# Substitutions in a nanobody against an XRE family regulator

The target is an XRE family transcriptional regulator from Nevskiaceae, or possibly one domain of it.

Target sequence: MPRSRKSRYADEYRVLLELLADARIASGITQVELSKKTGTSQGMLSKIERGVVRIDMADLLDYIDGIGADPIAFMTSYLKAIGWKPSGKKRKS

Starting nanobody (numbered sequentially, not by an antibody scheme): QVQLVESGGALVQPGGSLRLSCAASGFTVSRNIMRWYRQAPGKEREWVAGMSALVGYISYEDSVKGRFTISRDDARNTVYLQMNSLKPEDTAVYYCNVAMDRDYWGQGTQVTVSS

Backbone model:
Amino acid sequence: MPRSRKSRYADEYRVLLELLADARIASGITQVELSKKTGTSQGMLSKIERGVVRIDMADLLDYIDGIGADPIAFMTSYLKAIGWKPSGKKRKS
Amino acid sequence: QVQLVESGGALVQPGGSLRLSCAASGFTVSRNIMRWYRQAPGKEREWVAGMSALVGYISYEDSVKGRFTISRDDARNTVYLQMNSLKPEDTAVYYCNVAMDRDYWGQGTQVTVSS
Repeated sequence: MPRSRKSRYADEYRVLLELLADARIASGITQVELSKKTGTSQGMLSKIERGVVRIDMADLLDYIDGIGADPIAFMTSYLKAIGWKPSGKKRKS
Repeated sequence: QVQLVESGGALVQPGGSLRLSCAASGFTVSRNIMRWYRQAPGKEREWVAGMSALVGYISYEDSVKGRFTISRDDARNTVYLQMNSLKPEDTAVYYCNVAMDRDYWGQGTQVTVSS
């Protein structure tokens, strides 16, 4: 059965959450420590990581900054993980 | 049996370089989150660098950015920490870590930066 457009975006969103949690763990930072850096409660960070609450762009940038990561590098990793390509034209690697 | 064995620690002059190795057995480094920590005398163990399982995303503690590089050799199942421009404050026991069902640690390797 072919996947719907909405189902495909749900899969790509799940990859984002996995990369966020993976990057936080690799950075040696707990949810409690990150909550202190971002001002987002530990409970909310847990809900975001589990996909219970969606993260907006501002909160995403705060999360990435809070773990000491570079947002450009993180987004590059994400685009690579989901196989993202510019629409209408292909770029040479 | 998960096992991590660090090596490569030595006495080195300020400004020098060292490469630490962490040989892993009982699991595959490329499928797991690998981290380096260090503990200086009288201080708590602190995180230094990490490499995520997904796409190998890499991060560093601020004081080592630009000087230290984490990497891995999947064929040898080994993680490295290349340490350049070493300073006396880098003196510590360096520990390799894998974050799995729980944290697993190596025995550590001593790095001493002194003239």

Every structure and outcome here comes from computer prediction, with no laboratory measurement behind it.

## Tyrosine 57 to phenylalanine

The binder's Tyr57, in CDR2, rests against target Ala23, Ala69, Ala73 and Phe74. True or false: changing it to phenylalanine would cost some predicted binding.

Result: False; predicted binding is retained, and the starting design remains the current lead. Phe57 keeps Ala23 and Ala69 but loses the other two contacts. The ring probably matters more here than the hydroxyl.

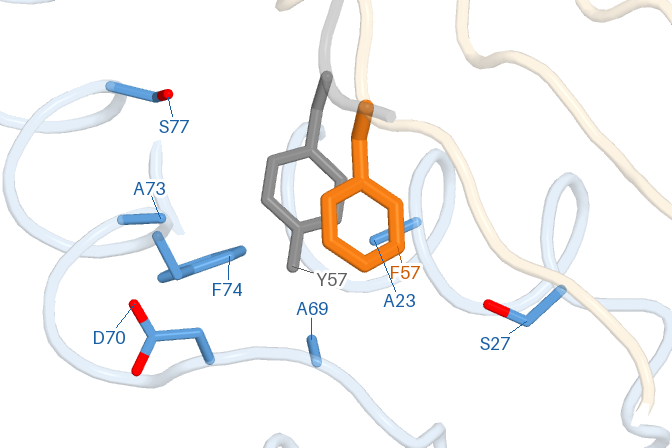
Tyrosine 57 to phenylalanine near target Ala23, Ala69 and Phe74, with the old side chain gray, the new one orange and target residues blue. Each close-up shows one of several predicted models, with close polar atoms joined by dashes; some don't hold up in repeat predictions, and the text doesn't count them.

## Glycine 50 to leucine

The binder's Gly50, in CDR2, only grazes target Ala26. Does leucine here make a better predicted binder?

Result: No, a worse one. No reliable pose emerges. Glycine has no side chain, so it may be leaving room that the target's helix needs.

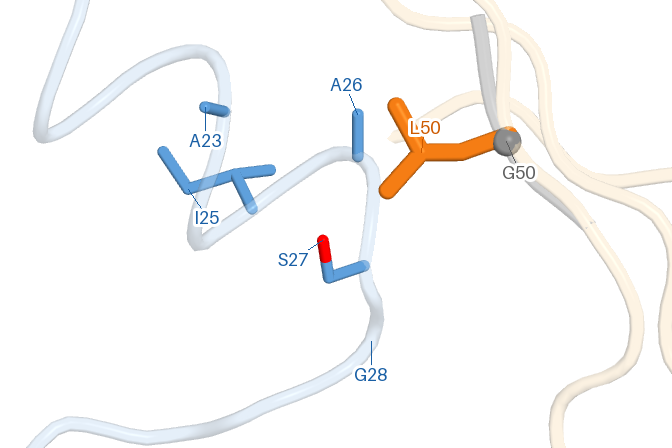
Glycine 50 to leucine, overlaid on the earlier pose beside target Ile25 and Ala26.

## Isoleucine 33 to valine

The binder's Ile33, in CDR1, lies against target Asp22, Ile25 and Ala26. You need a binder at least as good as the current lead. Does the valine design clear that bar?

Result: Yes, it is predicted to surpass it and becomes the current lead. Val33 keeps all three contacts. Binder Tyr57 gains Ala26, loses Ala73 and replaces binder Ser59 as the hydrogen-bond partner of target Ser27. Shedding one carbon may let the helix settle more comfortably.

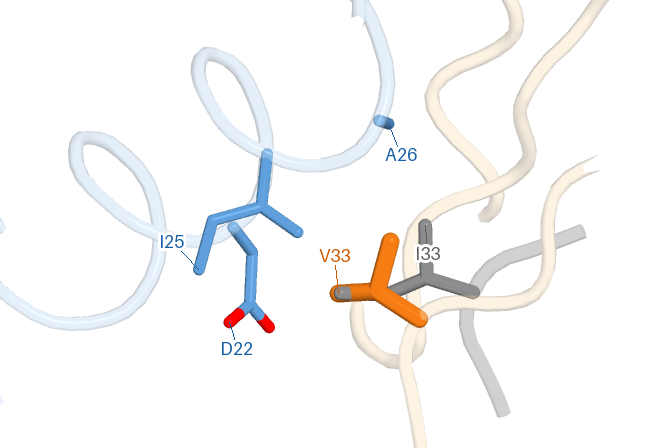
Isoleucine 33 to valine beside target Asp22, Ile25 and Ala26.

## Tyrosine 57 to isoleucine

Binder Tyr57 now touches target Ala23, Ala26 and Ala69 and hydrogen-bonds to Ser27. True or false: isoleucine here would weaken predicted binding.

Result: True, and by a large margin. The complex cannot be modelled with confidence. Isoleucine is hydrophobic, but its short, branched shape probably cannot cover these alanines as a flat ring does.

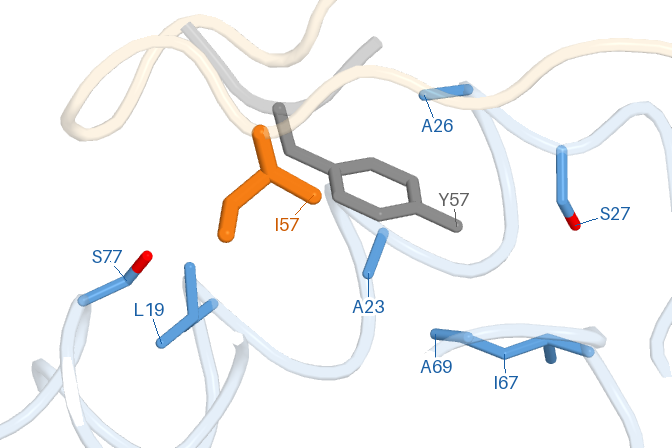
Tyrosine 57 to isoleucine near target Ala23, Ala26, Ser27 and Ala69.

## Tyrosine 57 to aspartate

Does replacing the binder's Tyr57, which spans three target alanines and bonds to Ser27, with aspartate make a better predicted binder?

Result: No, a far worse one, with no dependable pose. Aspartate removes the ring and would bring a negative charge to a largely nonpolar patch, both likely penalties.

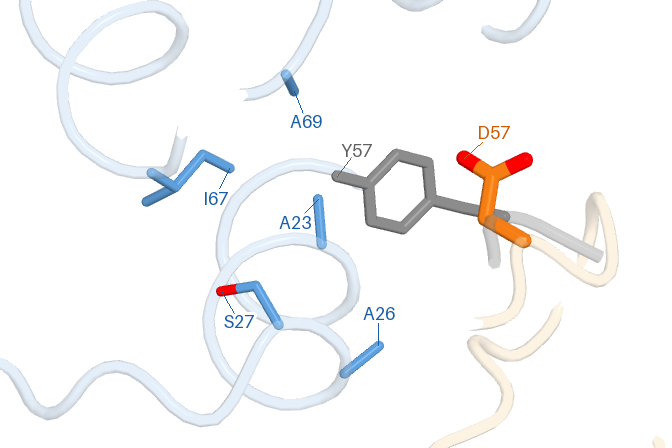
Tyrosine 57 to aspartate near target Ala23, Ala26, Ser27 and Ala69.

## Arginine 35 to serine

The binder's Arg35, at the end of CDR1, leans on target Ile25 and Ala26 and hydrogen-bonds to the Ile25 backbone. Is the serine design at least as good as the current lead?

Result: No, it is predicted to fall short. Ser35 just brushes Ile25. Binder Ala99 picks up contact with Ile25, but framework Trp47 loses its hydrogen bond to the target's Ala26 backbone. Serine seems too small to fill the space arginine leaves.

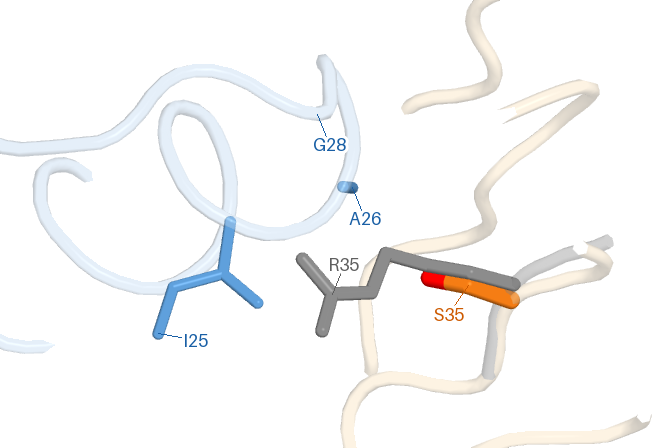
Arginine 35 to serine beside target Ile25 and Ala26.

## Valine 55 to alanine

In the current lead, Val55 of CDR2 makes only glancing contact with target Ser77. True or false: trimming it to alanine would cost predicted binding.

Result: False; predicted binding holds, and the current lead stays. Ala55 has no consistent target contact, which suggests that this side chain contributes little in this pose.

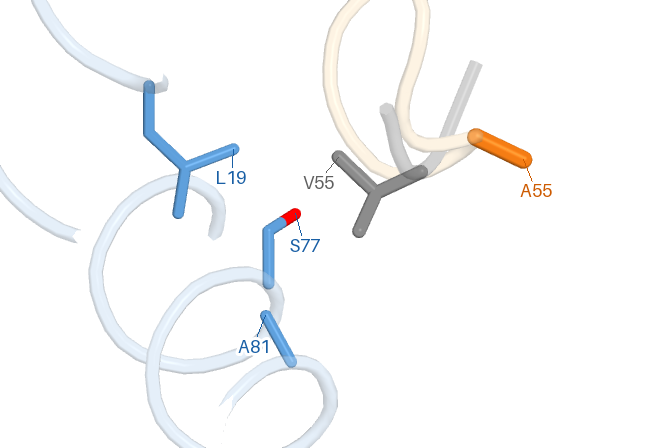
Valine 55 to alanine near target Leu19, Ser77 and Ala81.

## Arginine 35 to leucine

Binder Arg35 offers both packing against target Ile25 and Ala26 and a bond to the Ile25 backbone. Does leucine make a better predicted binder?

Result: No, it is about the same, so arginine stays. Leu35 keeps the packing without that bond, while the backbones of binder Gly50 and target Ala26 form a new hydrogen bond. Given serine's result, nonpolar bulk appears more important than positive charge.

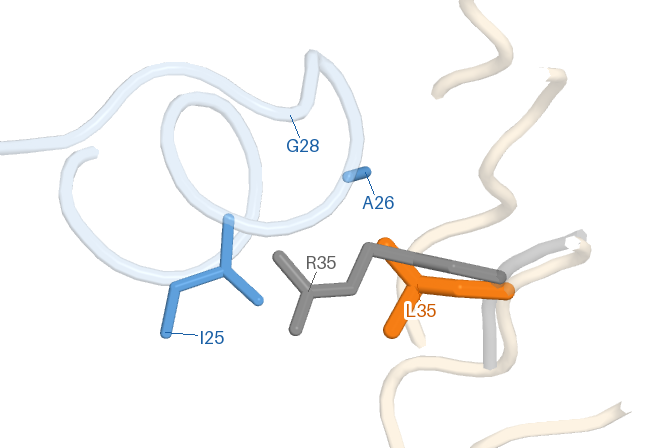
Arginine 35 to leucine beside target Ile25 and Ala26.

## Glycine 50 to valine

Binder Gly50, in faint contact with target Ala26, becomes valine. Does this design at least match the current lead?

Result: No, the prediction puts it far below, and its placement is uncertain. Valine branches right beside the backbone, where it would probably crowd Ala26 or neighboring binder residues.

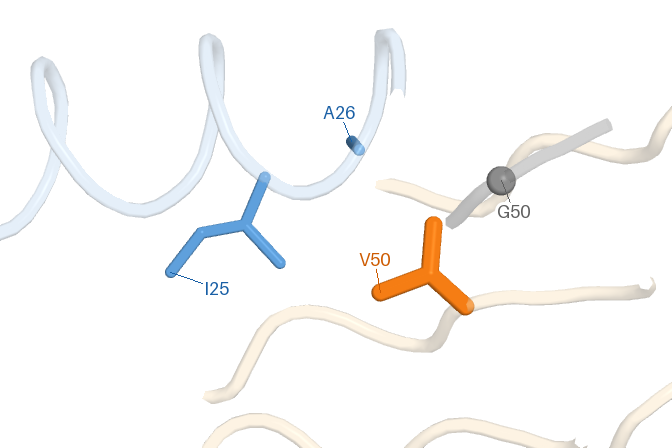
Glycine 50 to valine beside target Ile25 and Ala26.

## Alanine 53 to valine

The binder's Ala53, in CDR2, skims target Asp22. True or false: valine here would reduce predicted binding.

Result: True, some predicted binding is lost. Val53 still only skims Asp22, and binder Ser59 regains its hydrogen bond to target Ser27. These contacts do not explain the decline.

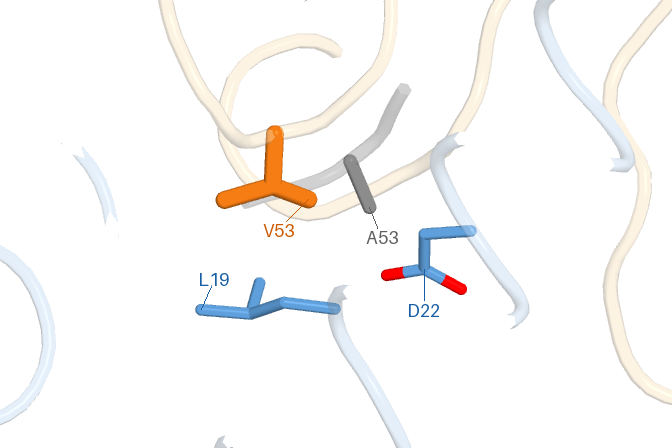
Alanine 53 to valine near target Leu19 and Asp22.

## Serine 52 to threonine

The binder's Ser52, in CDR2, sits against target Asp22. Does threonine make a better predicted binder?

Result: No, a worse one. Thr52 touches the same residue, so the contacts offer no clear cause. Its extra methyl group may fit poorly so close to the helix.

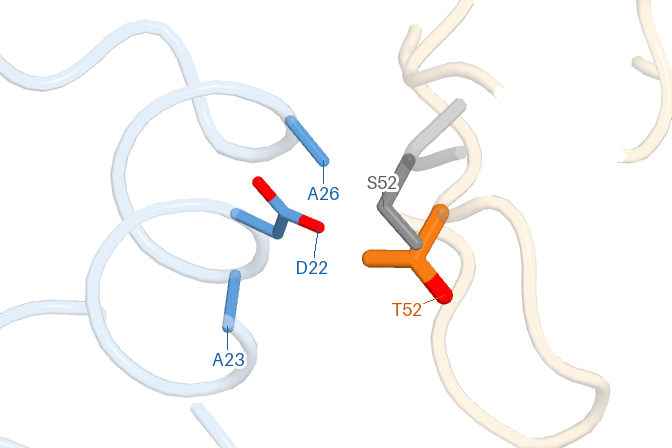
Serine 52 to threonine beside target Asp22, Ala23 and Ala26.

## Tyrosine 57 to arginine

Binder Tyr57, with its contacts to target Ala23, Ala26, Ser27 and Ala69, becomes arginine. Is this design at least the equal of the current lead?

Result: No, it is predicted to fall far short, with no trustworthy pose. Arginine has reach and can donate hydrogen bonds, but a flexible, charged chain is apparently no substitute for an aromatic ring.

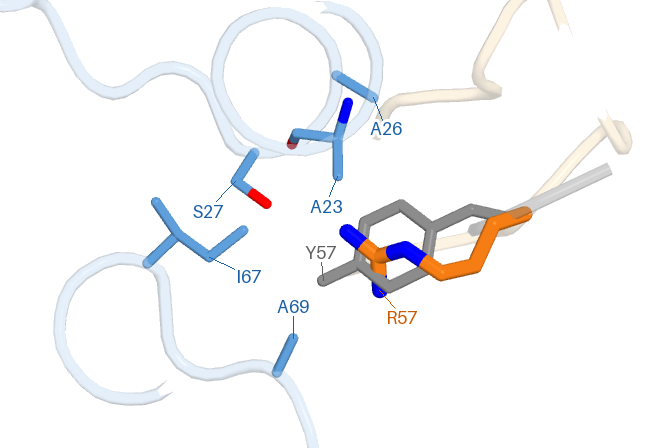
Tyrosine 57 to arginine, overlaid on the earlier pose near target Ala23, Ser27 and Ala69.

## Glycine 50 to methionine

Binder Gly50 lies at the edge of contact with target Ala26. True or false: methionine here would cost predicted binding.

Result: True, and the predicted loss is large. The model finds no convincing arrangement. Even a flexible, unbranched chain fares badly, which together with leucine and valine points to a lack of space.

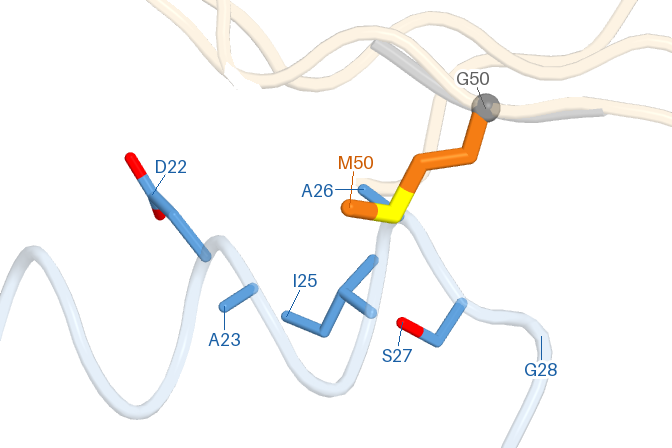
Glycine 50 to methionine, overlaid on the earlier pose beside target Ile25, Ala26 and Ser27.

## Arginine 35 to asparagine

Does exchanging binder Arg35, which covers target Ile25 and Ala26 and bonds to the Ile25 backbone, for asparagine make a better predicted binder?

Result: No, a much worse one, without a reliable pose. Asparagine is near leucine in size but polar, so it probably lacks the nonpolar surface that leucine and arginine's long stem supply.

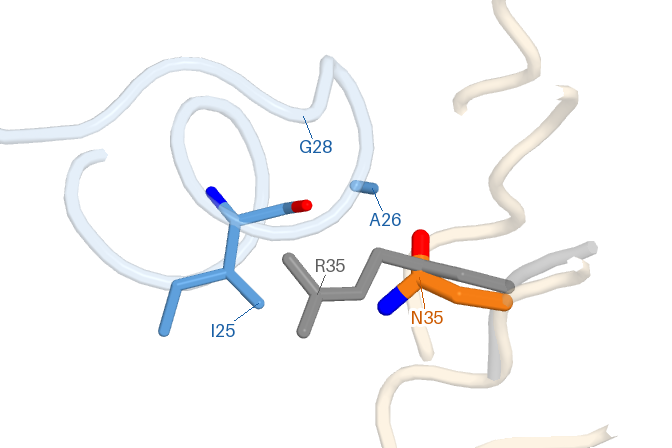
Arginine 35 to asparagine beside target Ile25 and Ala26.

## Serine 52 to alanine

Binder Ser52, resting on target Asp22, becomes alanine. You need a design at least as good as the current lead. Does this one qualify?

Result: Yes, it is predicted to surpass it by far and becomes the current lead. Ala52 still touches Asp22, but its CDR2 neighbors rearrange. Binder Val55 gains contact with target Phe74 and a hydrogen bond from its own backbone to Ser77. Binder Tyr57 trades its bond to target Ser27 for one to the Ile67 backbone, and binder Leu54 leaves target Leu19. Dropping the hydroxyl may let the loop seat better, consistent with the poorer showing of bulkier threonine.

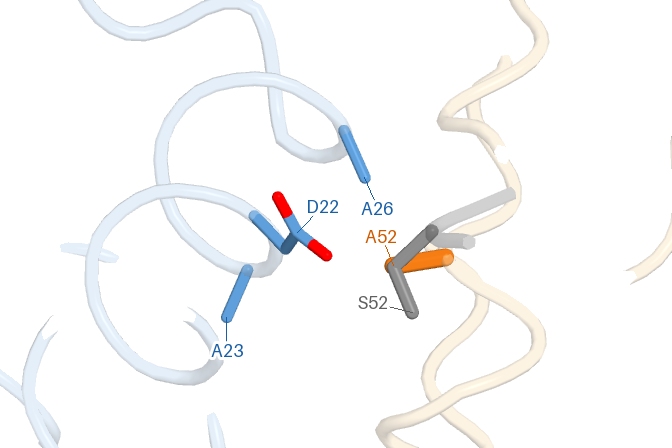
Serine 52 to alanine beside target Asp22, Ala23 and Ala26.

## Valine 33 to arginine

Binder Val33 nestles against target Asp22, Ile25 and Ala26. True or false: arginine here would cost predicted binding.

Result: True, a great deal of it, and no pose is well supported. Arginine could in principle pair with Asp22, but it is probably too long for a site where even isoleucine trails valine.

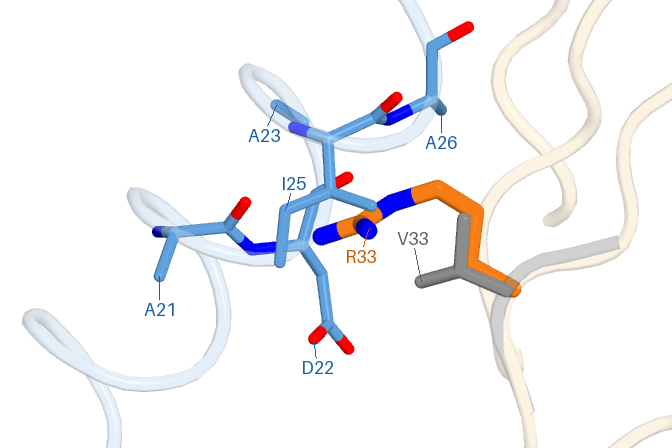
Valine 33 to arginine, overlaid on the earlier pose beside target Asp22, Ile25 and Ala26.

## Valine 33 to phenylalanine

Does phenylalanine in place of binder Val33, against target Asp22, Ile25 and Ala26, make a better predicted binder?

Result: No, a far worse one, which the model cannot place confidently. The ring is nonpolar like valine, so size is the likely problem.

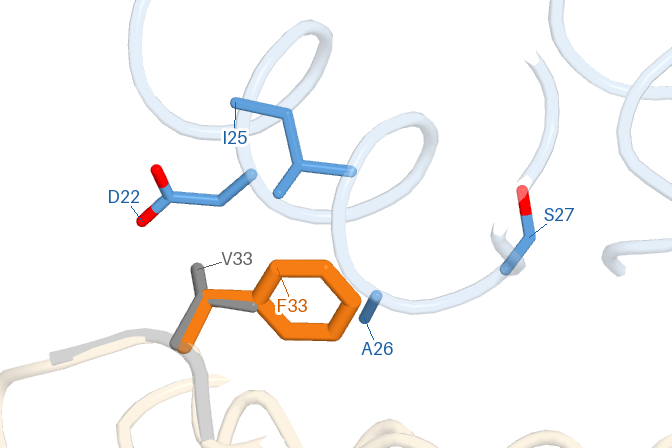
Valine 33 to phenylalanine, overlaid on the earlier pose beside target Asp22, Ile25 and Ala26.

## What this target wants from a binder

The best design carries two substitutions, isoleucine 33 to valine and serine 52 to alanine. It is predicted to bind far better than the starting nanobody, though its modelled interface is only moderately confident.

Final sequence: QVQLVESGGALVQPGGSLRLSCAASGFTVSRNVMRWYRQAPGKEREWVAGMAALVGYISYEDSVKGRFTISRDDARNTVYLQMNSLKPEDTAVYYCNVAMDRDYWGQGTQVTVSS

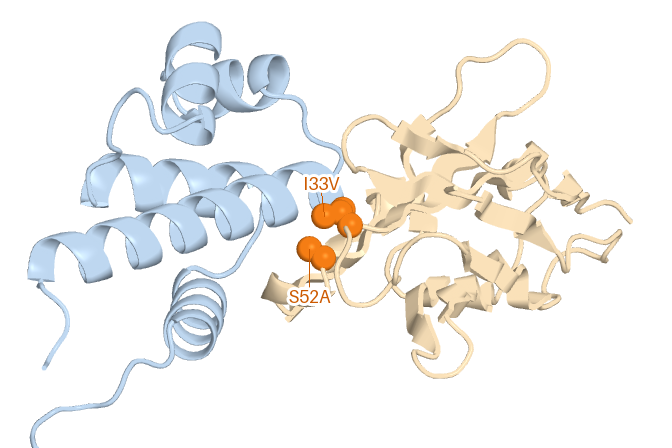
The final complex, with the target pale blue, the binder pale orange and the substituted side chains as orange spheres.

The interface centers on the target's helical stretch from Asp22 to Ser27. Facing it, the predictions favor small residues in the binder: valine at 33, alanine at 52 and glycine at 50. Every larger residue tried at these positions does worse, as does valine in place of Ala53.

Around that close fit, the predictions favor broader side chains. Binder position 57 wants an aromatic ring over target Ala23 and Ala69, with tyrosine also able to bond to the Ile67 backbone. Position 35 wants the nonpolar bulk of arginine or leucine against target Ile25 and Ala26. Framework Trp47, never varied, covers target Ala26 to Gly28 and bonds to the Ala26 backbone. Binder Val55 reaches target Leu19, Phe74 and Ser77 in the best design, so its earlier tolerance of alanine may no longer hold.

The predictions argue against added bulk at binder positions 33, 50 and 52, short polar side chains at 35, and giving up the ring at 57.